Designing a minibinder against PtsN

The target is the PTS IIA-like nitrogen-regulatory protein PtsN from Betaproteobacteria.

Target sequence: MSELAKILFEKQIFLDVQASDVNSLFRLASSNFSSQSHLNEDLIFNCLQDREKLGSTGLGLGVAIPHGRVKGLKNPLISFYRLEKGIDYGSSDSEPVDISIFLLVPEVATQLHLELLSEIAQTLADKNKREVLRCGQLPNEILDALTI

Starting binder: EEENESFKDLKLDEEDIEELEKIIRKRFKEFGKGASFERVRSIAEKARESKDDFSELMKYLYENELGEFDIDEALILFIDIIKFFMEKREEQEQ

All structures and effects here are computed, not measured, and come from comparing predicted interfaces.

1. Binder Asn4 grazes target Asp126, Arg27 hydrogen-bonds to the target's Leu54 backbone, and Phe54 rests on target Ala121, Gln122 and Ala125. What is the net effect of Asn4→Ser/Arg27→Met/Phe54→Met? A net loss in predicted binding. Ser4 hydrogen-bonds to Asp126, but Met27 makes no lasting contact and Met54 keeps only Gln122. Reduced nonpolar cover of the target helix may contribute.

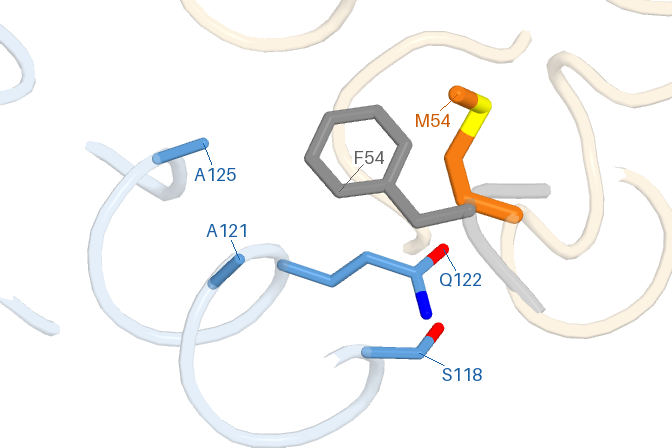
Phe54→Met beside target Ala121, Gln122 and Ala125, with the old side chain gray, the new one orange and target residues blue. Dashes in these pictures mark polar contacts in a single prediction; the text goes by what most predictions agree on, which may be fewer bonds.

2. Binder Glu2 and Glu3 have no stable target contacts, and Glu63 skims target Gln111. Can Glu2→Pro/Glu3→Leu/Glu63→Gln out-bind the working design, still the starting binder? No, it is predicted to tie. The contacts are unchanged, probably because these positions lie at or beyond the interface's edge.

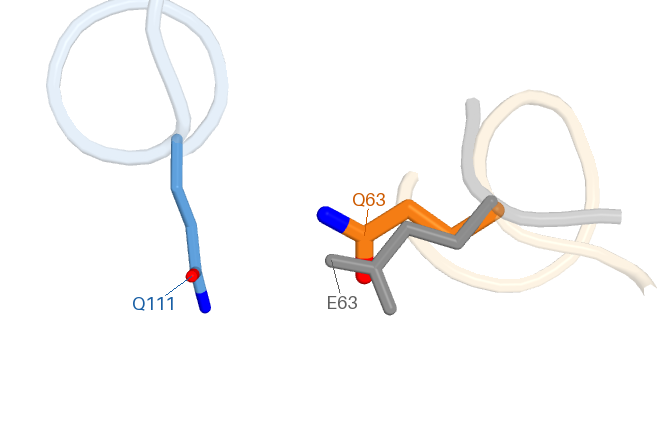
Glu63→Gln beside target Gln111.

3. Binder Glu5 sits near the like-charged target Asp126, Asp52 brushes target Gln122, and Met86, on helix 5, lies against target Leu59, Leu61 and Ala125. What does Glu5→Arg/Asp52→Thr/Met86→Trp do to binding? It severely impairs predicted binding. Arg5 meets Asp126 and Trp86 additionally reaches target Val63 and Leu124, but binder Phe54 loses Ala121, Ala125 and its backbone hydrogen bond to Gln122. The bulky indole may shift the neighboring binder helix.

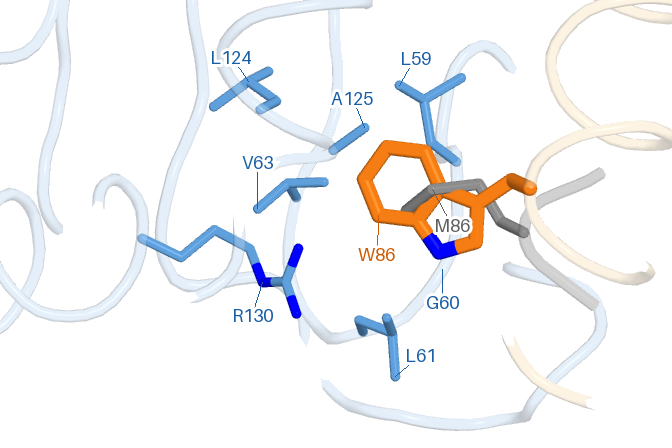
Met86→Trp among target Leu59, Leu61, Val63, Leu124 and Ala125.

4. Binder Ser55 hydrogen-bonds to target Glu115, Glu63 skims target Gln111, and Glu90 leans on target Leu61. How does Ser55→Met/Glu63→Gln/Glu90→Tyr change binding overall? No net effect is predicted. Met55 lies against target Glu115 and Ser118, while the other two keep their partners. Added packing may offset the lost hydrogen bond.

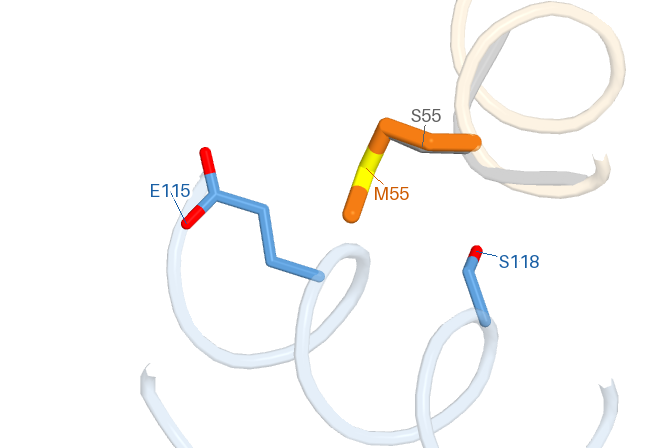
Ser55→Met beside target Glu115 and Ser118.

5. Binder Asp53 lightly touches target Gln122, Tyr62 covers target Leu114, and Glu90 meets target Leu61. Can Asp53→Tyr/Tyr62→His/Glu90→Asp out-bind the working design? No, it falls short in the prediction. Tyr53 finds no partner, Asp90 keeps Leu61, and His62 keeps Leu114 while adding target Gln111. Binder Arg27 and Phe54 lose hydrogen bonds. The smaller, more polar histidine may be a poorer cover for leucine.

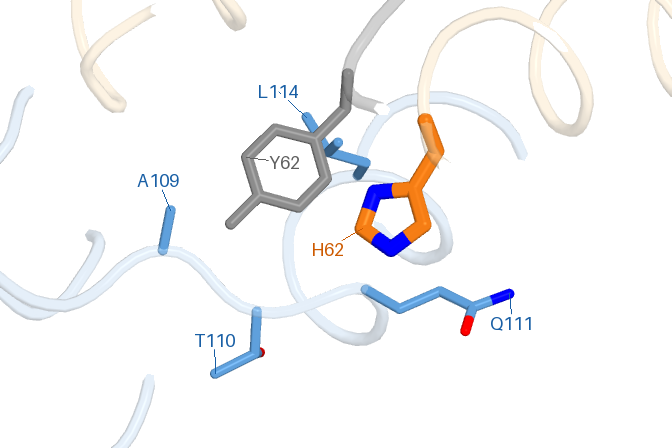
Tyr62→His beside target Gln111 and Leu114.

6. On helix 5, binder Phe78 spans target Leu117, Ser118 and Ala121, and Ile82 grazes target Leu59. What does Phe78→Leu/Ile82→Met do to binding? It greatly weakens modelled binding. Leu78 no longer reaches Ala121, which Met82 takes over, and binder Phe54 and Met58 also lose nonpolar contacts. The original pair may brace binder helices 4 and 5 against the target helix.

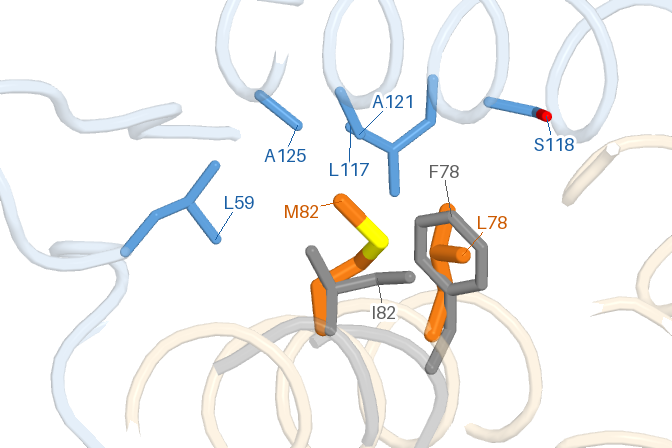
Phe78→Leu/Ile82→Met near target Leu59, Leu117, Ser118 and Ala121.

7. Binder Glu5 lies near target Asp126, Asp53 brushes target Gln122, and Ile76 sits against target Arg51 and Leu54. What is the net effect of Glu5→Leu/Asp53→Gln/Ile76→Met? A large predicted loss. Leu5 removes the charge repulsion and Met76 keeps both partners, but Gln53 leaves the target. Binder Arg27 and Phe54 lose hydrogen bonds, as in mutant 5, which also replaced Asp53. That aspartate may help position helix 4, or methionine may fit poorly at 76.

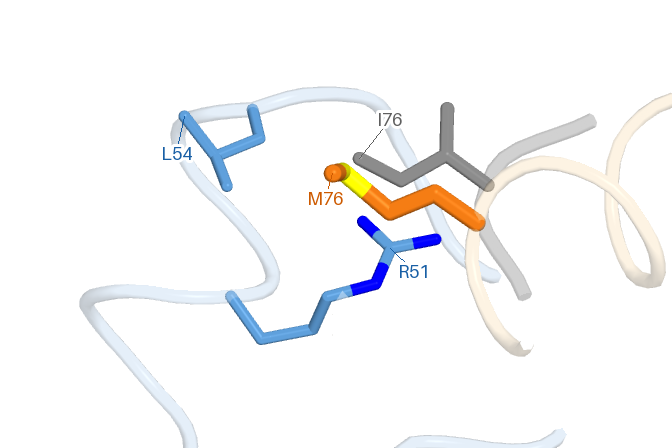
Ile76→Met against target Arg51 and Leu54.

8. Binder Ser55 bonds to target Glu115, Ile71 touches target Arg69 and Ala109, and Met86 covers target Leu59, Leu61 and Ala125. Can Ser55→Asn/Ile71→Tyr/Met86→His out-bind the working design? No, it is predicted to fall far short. Asn55 hydrogen-bonds to target Ser118 and Gln122 instead, and Tyr71 adds target Val105, Leu114 and Leu117. His86 keeps only Leu61, so a polar ring on that nonpolar patch is a plausible cause.

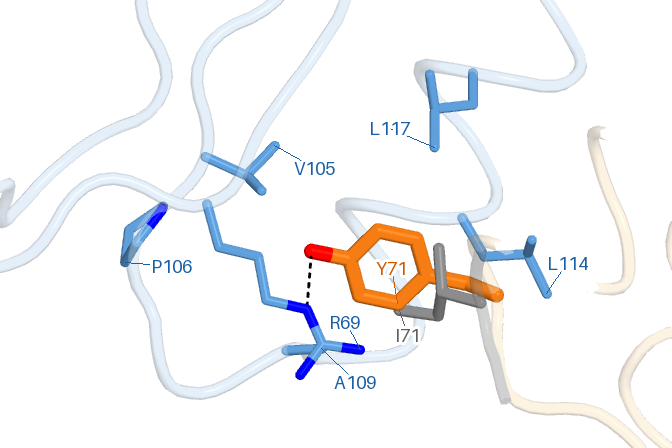
Ile71→Tyr near target Arg69, Val105, Ala109 and Leu114, with the old binder laid onto the new pose.

9. Binder Glu5 is close to target Asp126, and Ile79 presses against target Leu59 and His67. What does Glu5→Asp/Ile79→Val do to binding? It leaves predicted binding about the same. Asp5 has no steady partner, Val79 touches its surroundings only lightly, and binder Glu63 gains a hydrogen bond to target Gln111. Relieved repulsion and the new bond may balance the looser fit.

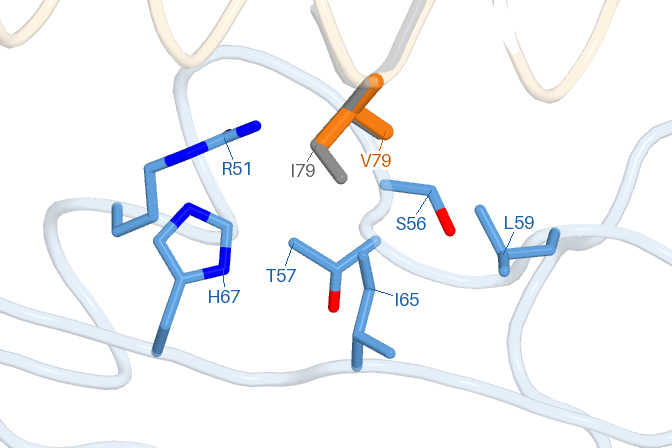
Ile79→Val near target Leu59, Ile65 and His67.

10. Binder Glu3 has no lasting contact, Ile76 meets target Arg51 and Leu54, and Lys83 lies on target Leu59 and hydrogen-bonds to the target's Ser56 backbone. What is the net effect of Glu3→Trp/Ile76→Val/Lys83→Arg? A net gain in predicted binding, so this mutant becomes the working design. Trp3 grazes target Asp126, Val76 keeps both partners, and Arg83 bonds to the target backbone at both Ser56 and Gly58. Binder Asp72 and Ile79 gain contacts, though Arg27 loses its hydrogen bond. Arginine's multiple donors may suit the loop's carbonyls, and valine may allow a closer approach, but neither is tested alone.

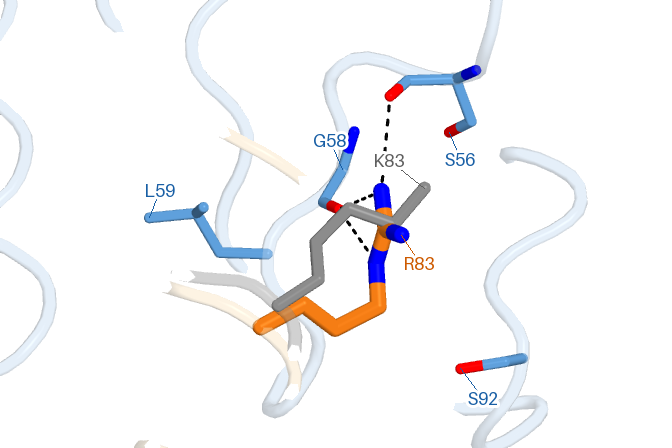
Lys83→Arg beside target Ser56, Gly58 and Leu59.

11. Binder Asp72 forms a salt bridge with target Arg69, Val76 meets target Arg51 and Leu54, and Ile82 touches target Leu59. Can Asp72→Thr/Val76→Leu/Ile82→Lys out-bind the working design? No, it is predicted to fall far short. The binder cannot be placed reliably, so its new contacts are unknown. Removing the salt bridge, enlarging position 76 and putting a charge beside leucine could each contribute.

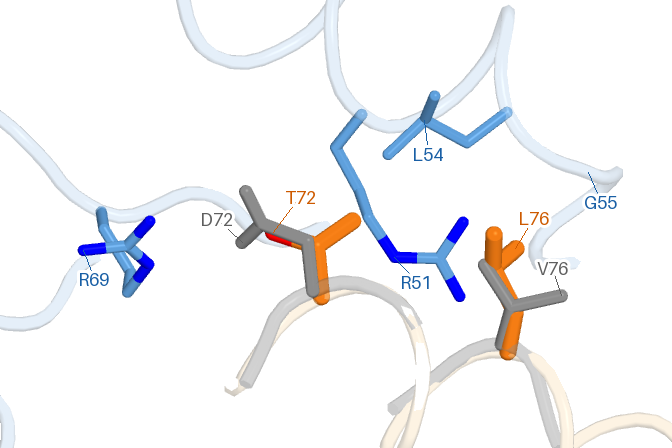
Asp72→Thr/Val76→Leu near target Arg51, Leu54 and Arg69, with the mutant laid onto the earlier design's pose.

12. Binder Phe7 rests on target Ala125, Ile71 touches target Arg69 and Leu114, and Glu87 skims target Ser92. What does Phe7→Leu/Ile71→Tyr/Glu87→Arg do to binding? It leaves modelled binding essentially unchanged. Leu7 and Arg87 lose contact, while Tyr71 adds target Ala109. Tyrosine seems tolerated here, which points toward the other substitutions as the problem in mutant 8.

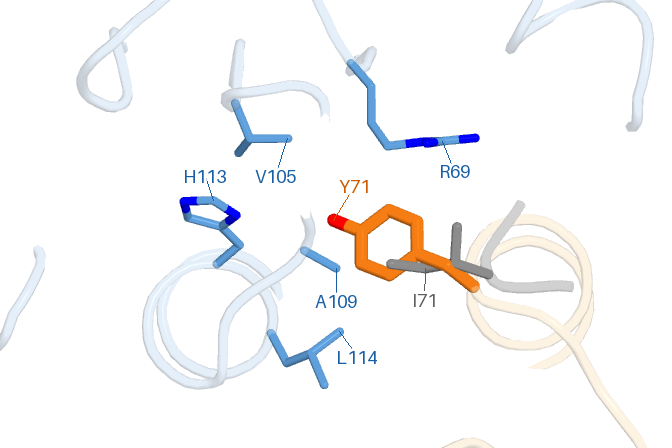
Ile71→Tyr beside target Arg69, Ala109 and Leu114.

13. Binder Trp3 grazes target Asp126, Phe7 meets target Ala125, and Phe54 covers target Ala121, Gln122 and Ala125. What is the net effect of Trp3→Arg/Phe7→Trp/Phe54→Ile? None is predicted. Arg3 touches target Ile148 but approaches the like-charged target Lys129, Trp7 keeps Ala125, and Ile54 lies across target Ser118, Ala121 and Gln122. Position 54 apparently need not be aromatic.

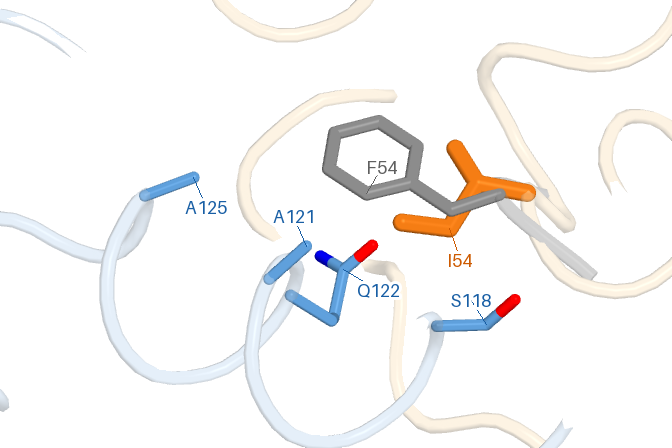
Phe54→Ile against target Ser118, Ala121 and Gln122.

14. Binder Asn4 has no stable partner, and Arg83 bonds to the target backbone at Ser56 and Gly58. Can Asn4→Asp/Arg83→Leu out-bind the working design? No, its predicted binding is far weaker. Asp4 brushes target Asp126, and Leu83 touches target Leu59, Ser92 and Asp93, but its side chain cannot hydrogen-bond. The lost loop bonds are a likely cause, perhaps compounded by binder Glu87 nearing Asp93 and Phe78 losing contacts.

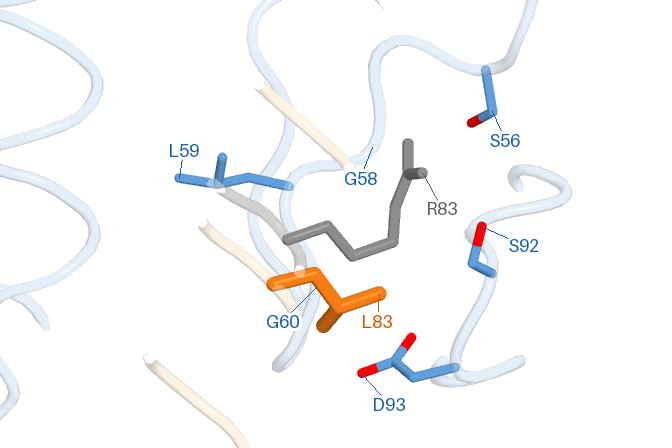
Arg83→Leu near target Ser56, Gly58, Leu59, Ser92 and Asp93.

15. Binder Ile71 meets target Arg69 and Leu114, Arg83 grips the target's Ser56 and Gly58 backbone, and Met86 covers target Leu59, Leu61 and Ala125. What does Ile71→Phe/Arg83→Asn/Met86→Ala do to binding? It sharply impairs predicted binding. Phe71 adds target Ala109, His113 and Leu117, and Asn83 still bonds to the loop, at target Gly58 and Gly60. Ala86 keeps only Leu61, as histidine did. An uncovered nonpolar patch and the shorter reach at 83 may outweigh the ring's extra contacts.

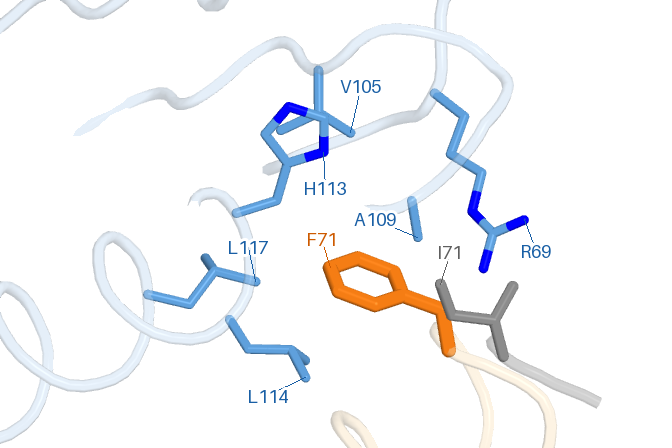
Ile71→Phe among target Arg69, Ala109, His113, Leu114 and Leu117.

16. In the working design, binder Ser55 only skims target Glu115 and Ser118, and Leu75 sits loosely among target Arg51, His67, Leu114 and Leu117. How does Ser55→Leu/Leu75→Ser change binding overall? A net gain is predicted, and both substitutions join the working design. Leu55 lies against Leu114, Glu115 and Ser118, with a backbone hydrogen bond to Ser118. Ser75 hydrogen-bonds to Arg51 and His67. Each seems better matched to its neighbors, despite binder Phe54 losing target Ala121 and Ala125, but their contributions cannot be separated.

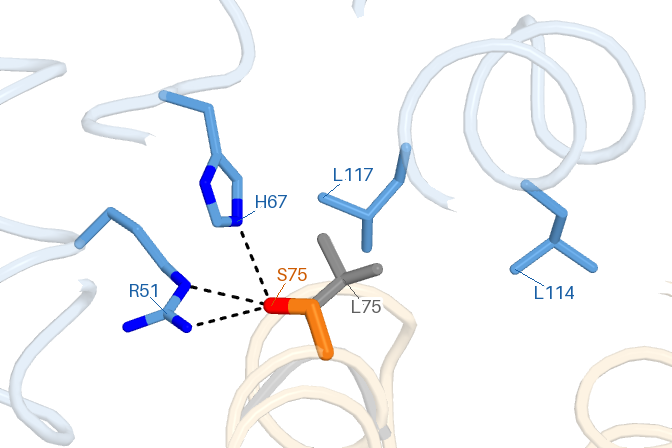
Leu75→Ser among target Arg51, His67, Leu114 and Leu117.

17. Neither binder Glu63 nor Phe85 now holds a steady target contact. Can Glu63→Leu/Phe85→Leu out-bind the working design? No, the prediction is a tie. Leu63 reaches target Leu114 and Leu85 stays clear. Binder Phe54 regains its alanine contacts while Leu55 loses its hydrogen bond, so small gains and losses may cancel.

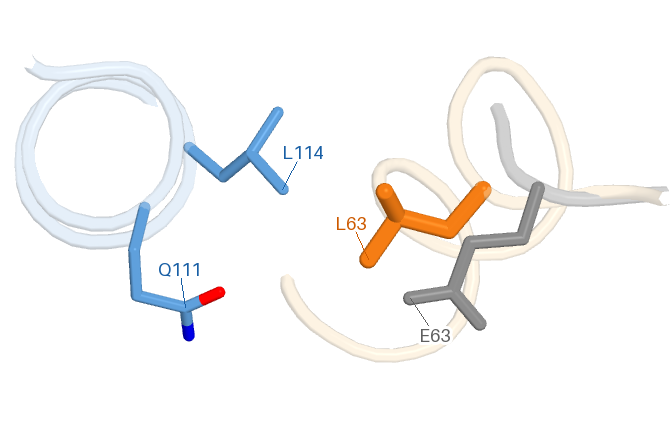
Glu63→Leu beside target Gln111 and Leu114.

18. Binder Phe31 grazes target Leu54, and Glu90 leans on target Leu61. What does Phe31→Met/Glu90→Asp do to binding? It leaves predicted binding about level. Met31 loses contact and Asp90 keeps Leu61. Position 90 seems permissive, suggesting that the loss in mutant 5 arose elsewhere.

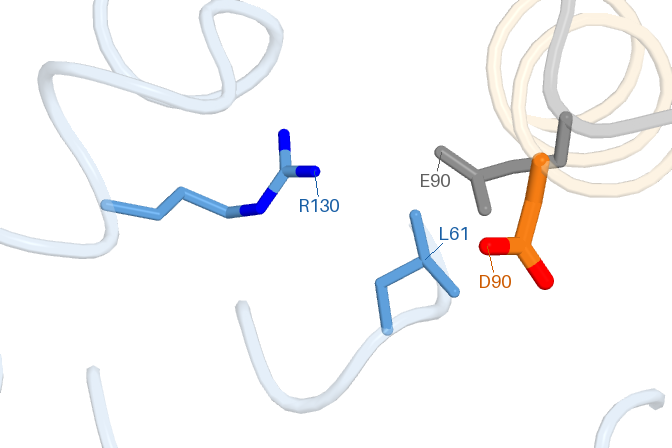
Glu90→Asp near target Leu61 and Arg130.

The best design is mutant 16, which carries Glu3→Trp/Ser55→Leu/Leu75→Ser/Ile76→Val/Lys83→Arg. Its interface is confidently modelled, and it is predicted to bind better than the starting binder.

Final binder: EEWNESFKDLKLDEEDIEELEKIIRKRFKEFGKGASFERVRSIAEKARESKDDFLELMKYLYENELGEFDIDEASVLFIDIIRFFMEKREEQEQ

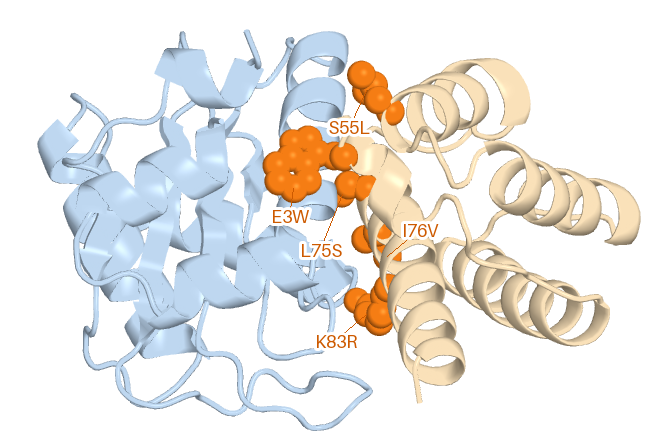
The final complex, with the target pale blue, the binder pale orange and side chains that differ from the start as orange spheres.

Because substitutions came in groups, advice on single positions is inference. The predictions favor a binder whose helix 5 matches alternating polar and nonpolar sites. Asp72 pairs with target Arg69, a small hydroxyl at 75 bonds to target Arg51 and His67, and a compact valine at 76 fits against target Leu54. A long hydrogen-bond donor at 83, preferably arginine, reaches the target's Ser56 and Gly58 backbone, and Met86 covers target Leu59, Leu61 and Ala125.

Along the target helix from Leu114 to Ala125, the predictions favor nonpolar cover from binder Leu55, Met58, Tyr62, Phe78 and Ile82, with phenylalanine or isoleucine at 54. Binder positions 2, 3, 63, 85 and 90 appear tolerant.

The predictions disfavor replacing Met86 with something bulky, polar or tiny, shortening Arg83, and placing leucine or methionine at 76. Mutants that alter Asp53, Tyr62, Asp72, Phe78 or Ile82 also fare worse. Extra contacts from a large ring, as at 71 or 86, are not enough to improve predicted binding in any of these mutants.